Q: The target is a DUF1934 domain-containing protein from Lachnospiraceae, possibly just one domain of it: MKVKMTMHTRQKYDGDLDSFVLEHSGVLMQRGEQFLLSYFQEGVHHGMKLYPTEGRLEIIRNWKEEEKLLYEGGVRWKVDYETEVGVLPLEFDTAEVDFRNVDFSRGQGEIRLYYTLFQFGQKVAETELSIAISPYSE

The starting binder is a nanobody, numbered sequentially rather than by an antibody scheme: EVKLVESGGGLVQPGGSLRLSCAASGSTSIFDLMGWYRQTPGKQRDLVADILSDGEAYYGDSVKGRFTISRDNTKNTVYLQMNSLKPEDTAVYYCYGLLAFEAEYWGQGTQVTVSS

Where does it sit?

A: On a site made mostly of strands, where the target presents hydrophobic Val27, Met29, Leu36 and Phe40, polar Ser38 and His45, and positive Arg31 and Lys49. A target loop adds Trp63. All structures and outcomes here come from computing and comparing models, with nothing measured.

Q: What comes of changing the binder's Ala100 to Trp and Phe101 to Gln?

A: The variant is predicted to bind more weakly. In the parent sequence, meaning the best design so far, Phe101 of CDR3 rests against target Phe40 and His45, while Ala100 grazes Phe40. Losing the ring or crowding its neighbor could hurt, but the variant has no reliable placement to check.

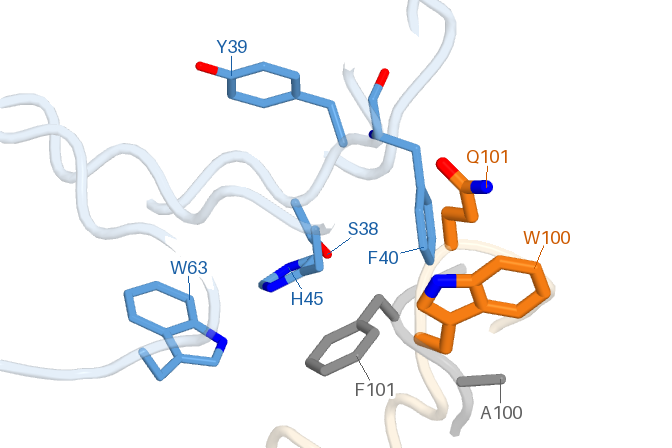
Ala100 to Trp and Phe101 to Gln are overlaid on the parent pose, with old side chains gray, new ones orange, and target residues, including Phe40 and His45, blue. These views use one predicted model apiece and draw its polar contacts as dashes; some don't hold up in repeat predictions, and the text doesn't count them.

Q: And Asp50 to Gln with Phe101 to Tyr?

A: The calculation disfavors the pair. The binder's Asp50, in CDR2, forms a salt bridge with target Arg31 that neutral glutamine cannot make, and tyrosine adds a hydroxyl to a packed ring. With the new pose uncertain, either could be responsible.

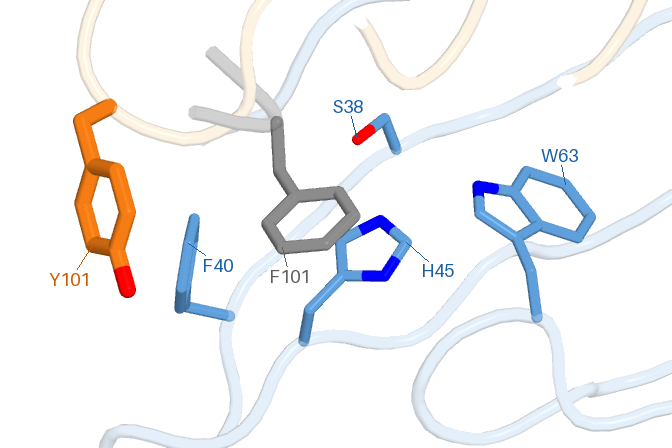
Phe101 to Tyr is overlaid on the parent pose near target Phe40 and His45.

Q: What about Leu33 to Trp with Phe101 to Leu?

A: The modelled interaction gets weaker. The binder's Leu33, in CDR1, only brushes target Met29 and Leu36, but light contact need not mean room for tryptophan. No dependable pose emerges to separate that possibility from the loss of the Phe101 ring.

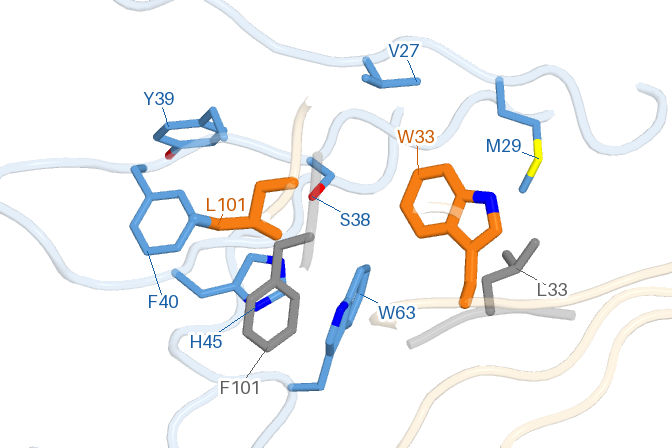
Leu33 to Trp and Phe101 to Leu appear with target Met29, Phe40 and His45.

Q: How do Tyr58 to Arg and Phe101 to Ile fare?

A: They are disfavored by the calculation. The binder's Tyr58, in CDR2, lies against target Arg31 and hydrogen-bonds to its backbone. Another arginine there might be repelled, though the variant's position is unresolved.

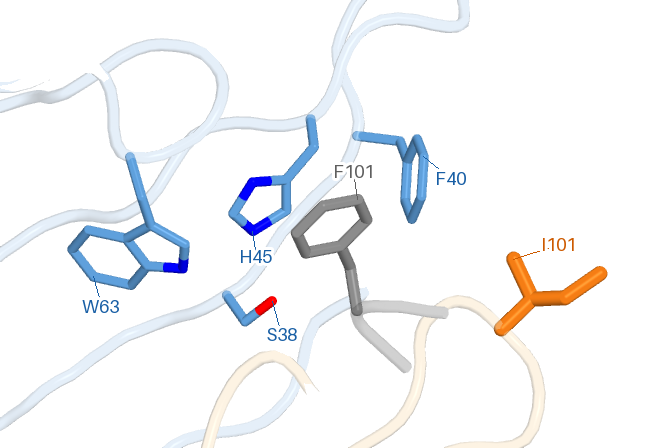
Phe101 to Ile is superimposed on the parent pose beside target Phe40 and His45.

Q: What happens with Asp50 to Glu and Glu102 to Phe?

A: This design is predicted to bind more weakly. Glutamate keeps the charge facing target Arg31, but its extra length may fit poorly. The binder also loses an acid at 102, in slight contact with target Lys2 and Val27. No trustworthy pose distinguishes these explanations.

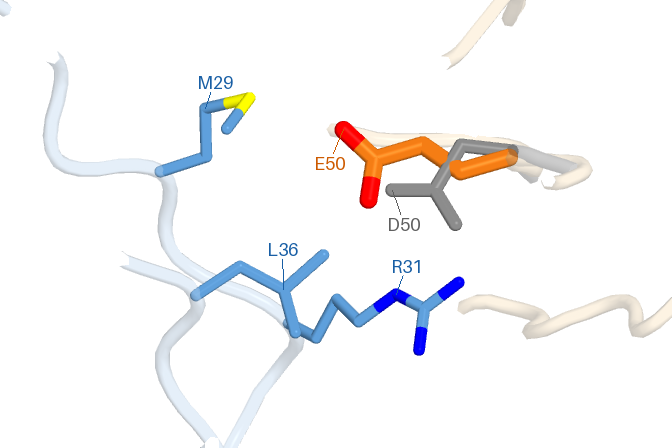
Asp50 to Glu is overlaid on the parent pose near target Met29, Arg31 and Leu36.

Q: And a round of Tyr58 to Glu with Phe101 to Leu?

A: The modelled interaction is about unchanged, so the parent sequence stays. The binder shifts: Glu58 forms a salt bridge with target Arg31, and residue 101 leaves target Phe40 and His45 for the patch around Val27, Met29 and Leu36. Binder Asp32 gains hydrogen bonds to target Ser38 and Trp63, while binder Leu47, Leu52 and Tyr96 lose packing. Gains and losses seem to cancel.

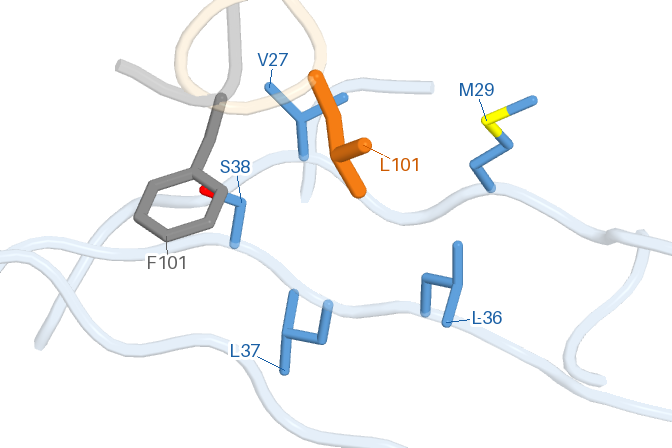
Phe101 to Leu appears by target Val27, Met29 and Leu36, with the old binder laid onto the new pose.

Q: What of Asp50 to Leu and Tyr96 to Thr?

A: Predicted binding is weaker. Leucine cannot form the salt bridge with target Arg31, and threonine may be too short to reach target Met29 as the CDR3 tyrosine does. Both ideas rest on the parent structure, since the variant cannot be placed with confidence.

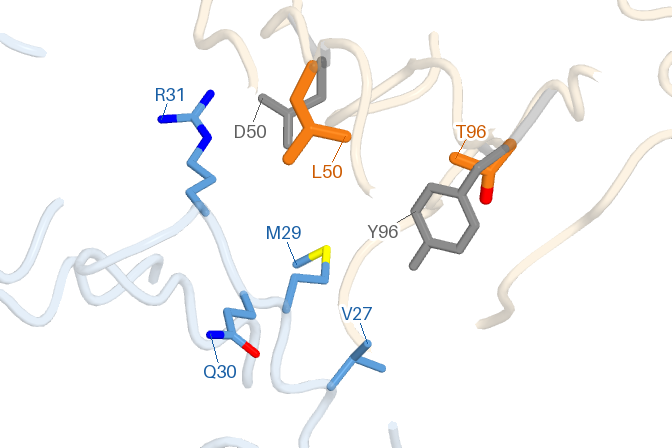
Asp50 to Leu and Tyr96 to Thr are overlaid on the parent pose near target Met29 and Arg31.

Q: How about Glu56 to Asp with Leu99 to Asp?

A: This variant is predicted to bind more tightly and becomes the parent sequence. In CDR2, Asp56 keeps the salt bridges to target Arg31 and Lys49 and adds a backbone hydrogen bond to Arg31, so the shorter acid may fit better. Binder residue 99 makes no lasting contact in either form, though its contribution cannot be excluded. Elsewhere, binder Asp32 gains contact with target His45 and Trp63, while binder Phe101 slips off target Phe40.

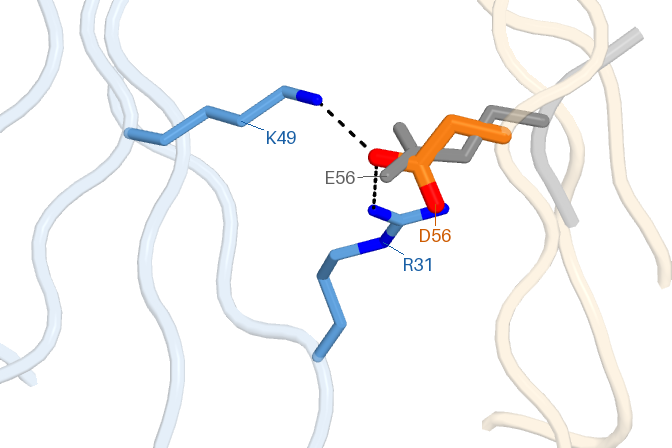
Glu56 to Asp is shown with target Arg31 and Lys49.

Q: What do Tyr58 to His and Leu98 to Gln do?

A: They weaken the modelled interaction. Binder His58 still touches target Arg31 but loses tyrosine's packing and hydrogen bond at target Gly32. Binder Gln98, in CDR3, remains against target Val27 and Met29, where a polar amide probably suits the greasy surface less than leucine.

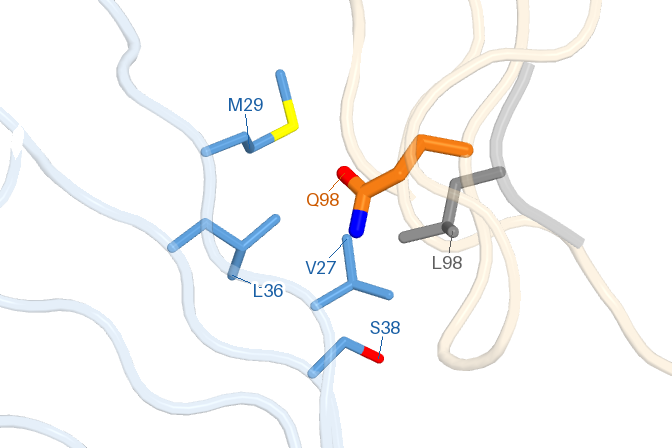
Leu98 to Gln is shown with target Val27 and Met29.

Q: And Ser29 to Phe with Ala57 to Ile?

A: The calculation favors them, and both are carried forward. The contacts explain little: binder residue 29, in CDR1, has no stable partner before or after, and binder residue 57, in CDR2, still only skims target Arg31. Binder Phe101 regains target Phe40, which hints at an indirect effect.

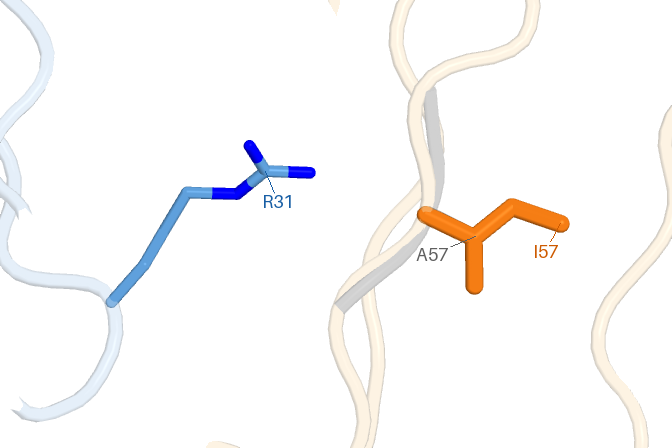
Ala57 to Ile is shown beside target Arg31.

Q: What follows from Leu52 to Trp and Glu102 to Ser?

A: The design is predicted to bind far more weakly. In the parent sequence, Leu52 of CDR2 nestles against target Leu36 and Trp63, while binder Glu102 now touches target Ser38 and hydrogen-bonds to the Phe40 backbone. Tryptophan may be too large and serine too short, but no reliable pose confirms either.

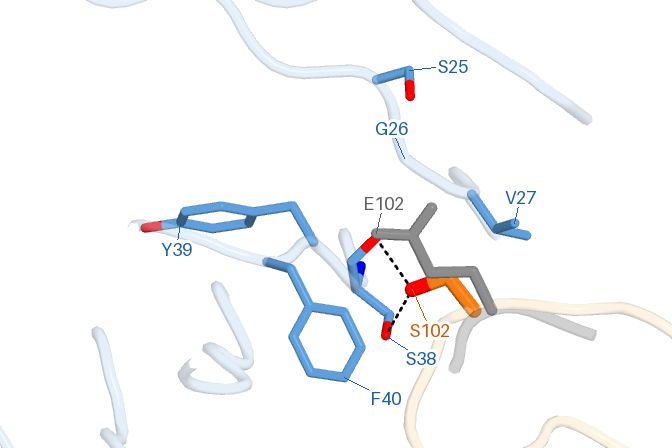
Glu102 to Ser appears with target Ser38, Tyr39 and Phe40.

Q: What about Met34 to Ile, Ser53 to Phe and Gly55 to Asp?

A: The modelled interaction gets stronger, and all three enter the parent sequence. In CDR2, Phe53 lies against target Trp63, which serine hardly reaches, while binder residues 34 and 55 have no steady contact. Binder Asp32 gains hydrogen bonds to target Ser38 and Trp63, although binder Leu52 and Leu98 lose some packing. Contact between aromatic rings is a plausible reason, but this round does not isolate it.

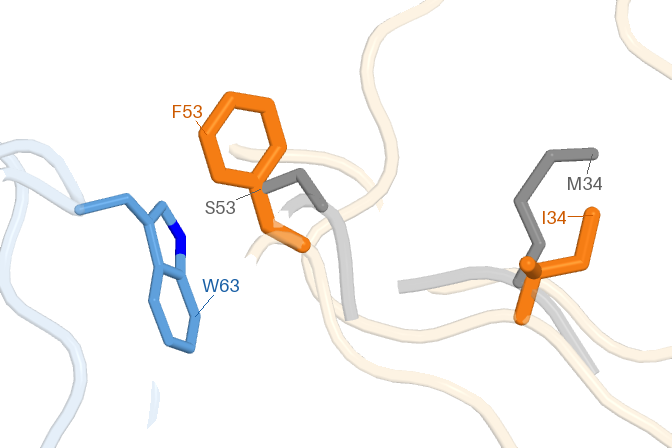
Ser53 to Phe and Met34 to Ile are shown with target Trp63.

Q: How does Tyr58 to Leu with Leu98 to Phe turn out?

A: It is disfavored by the calculation. Binder Phe98 reaches beyond target Val27 to Leu28, Met29 and Ser38, but binder Leu58 loses target Gly32. The pose also moves, costing binder Asp32 its hydrogen bond to target Trp63 and binder Leu52 its packing there. The added contacts apparently fail to repay those losses.

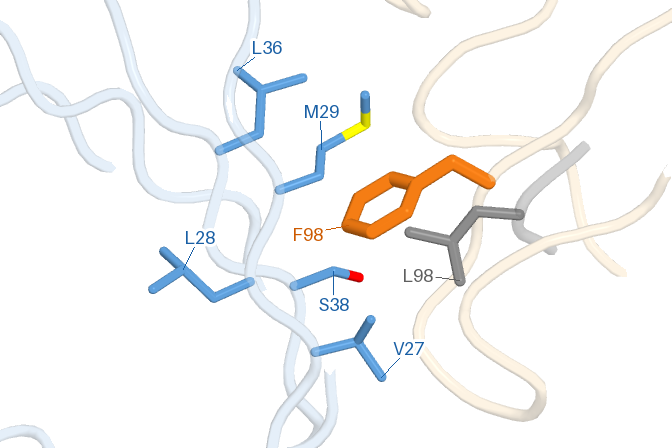
Leu98 to Phe appears with target Val27, Leu28, Met29 and Ser38.

Q: And Asp32 to Asn with Phe101 to Ile?

A: The pair is predicted to bind more weakly. In CDR1, Asn32 keeps the hydrogen bonds to target Ser38, His45 and Trp63, but without a charge. Binder Ile101 scarcely meets target Phe40, where phenylalanine makes proper contact. Either the lost charge or the lost ring could matter.

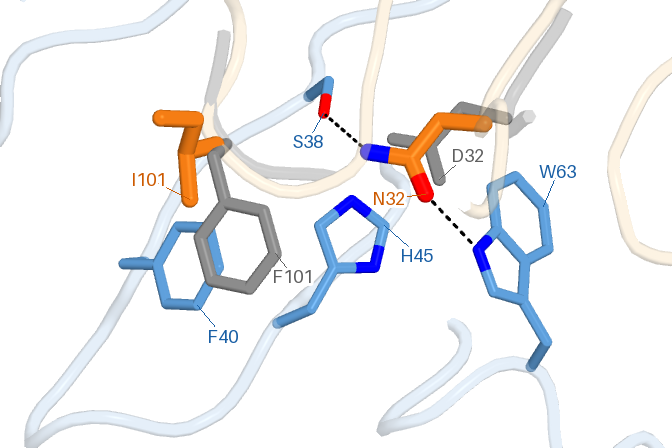
Asp32 to Asn and Phe101 to Ile appear with target Ser38, Phe40, His45 and Trp63.

Q: What is the effect of Asp54 to Asn and Asp56 to Glu?

A: The modelled interaction gets much weaker. In CDR2, Asn54 replaces a likely repulsion from target Glu65 with a hydrogen bond, but gives up the salt bridge to target Lys49. Binder Glu56 keeps its salt bridges yet loses the backbone hydrogen bond to target Arg31, and binder Asp32 parts from target Trp63. Together with the earlier round at position 56, this suggests that short acids suit this positive patch.

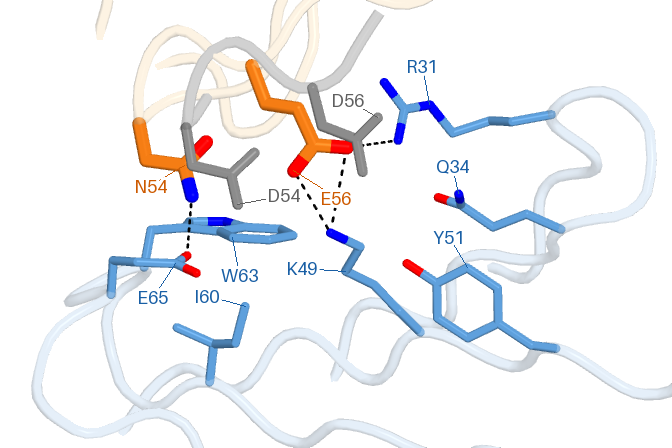
Asp54 to Asn and Asp56 to Glu appear with target Arg31, Lys49, Trp63 and Glu65.

Q: How about Phe31 to Ile and Ala103 to Gly?

A: They are favored by the calculation and join the parent sequence. Binder residue 31, in CDR1, has no persistent contact either way, and Gly103, in CDR3, only grazes target Lys2 and Val27. Elsewhere, binder Ile30 gains target His45 and Asn62, binder Leu98 recovers target Met29, and binder Glu102 loses some packing. The loops may be settling differently.

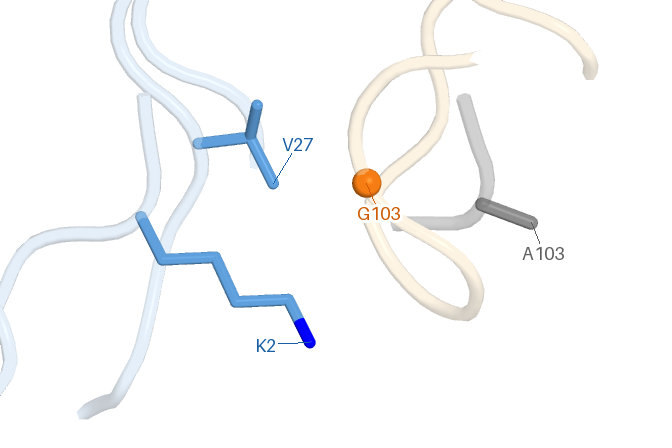
Ala103 to Gly is shown with target Lys2 and Val27.

Q: What of Leu33 to Arg, Leu52 to Val and Asp54 to Thr?

A: The calculation strongly disfavors them. Both binder leucines lie on target Leu36, with Leu33 also reaching target Met29 and Leu52 reaching target Arg31 and Trp63. The changes bring charge to a hydrophobic patch, shorten a packed side chain and remove an acid paired with target Lys49. Any could contribute, and the resulting pose is uncertain.

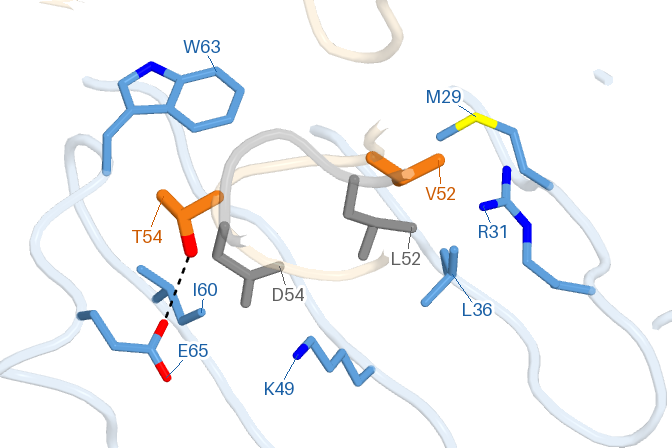
Leu52 to Val and Asp54 to Thr appear with target Leu36, Lys49 and Trp63.

Q: And Tyr58 to Leu with Phe101 to Leu?

A: This variant is predicted to bind much more weakly. Binder Leu58 keeps target Arg31 but loses Gly32, while binder Leu101 still meets target Phe40. Binder Leu33, Leu47 and Glu104 lose contact with target Leu36, Arg31 and Met1, respectively. The rings may help seat the whole binder, though the contacts only partly explain so large a drop.

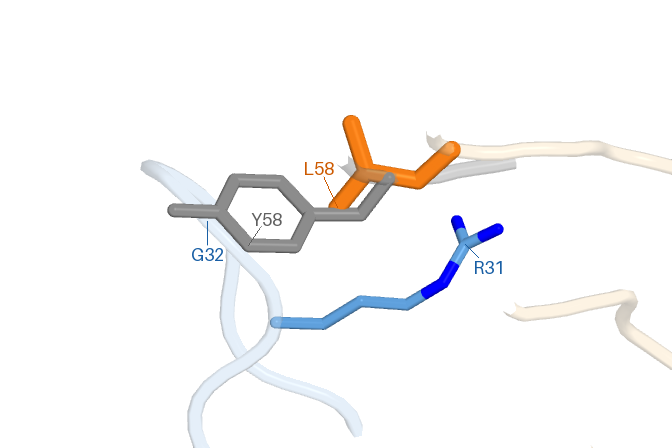
Tyr58 to Leu is shown with target Arg31 and Gly32.

Q: Which design comes out best overall?

A: The one carrying Ser29 to Phe, Phe31 to Ile, Met34 to Ile, Ser53 to Phe, Gly55 to Asp, Glu56 to Asp, Ala57 to Ile, Leu99 to Asp and Ala103 to Gly. It is predicted to bind far more tightly than the start, with a confidently modelled interface. Its sequence is: EVKLVESGGGLVQPGGSLRLSCAASGSTFIIDLIGWYRQTPGKQRDLVADILFDDDIYYGDSVKGRFTISRDNTKNTVYLQMNSLKPEDTAVYYCYGLDAFEGEYWGQGTQVTVSS

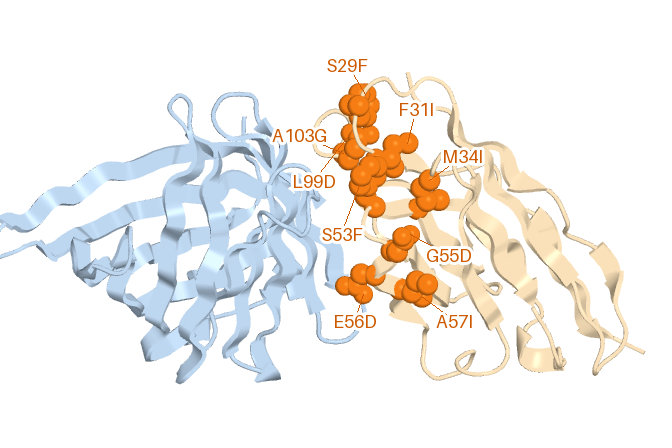
The final complex has the target pale blue, the binder pale orange and side chains that differ from the start as orange spheres.

Q: So what does this target want from a binder?

A: The predictions favor short acids at binder positions 50, 54 and 56, facing target Arg31 and Lys49. They favor leucines at 33, 52 and 98 over the target's Val27, Met29 and Leu36 patch, supported by binder Leu47 and Tyr96. The preferred design also has aromatic rings at 53 against target Trp63, at 58 against target Arg31 and Gly32, and at 101 against target Phe40. Binder Asp32 supplies hydrogen bonds to target Ser38, His45 and Trp63, with binder Ile30 packed nearby.

The calculation disfavors designs that neutralize or lengthen the CDR2 acids, or that resize those leucines or make them polar. Replacing binder Tyr58 or Phe101 at best breaks even, when an acid at 58 pairs with target Arg31 in a shifted pose. Because every round combines changes, each preference at a single position remains an inference.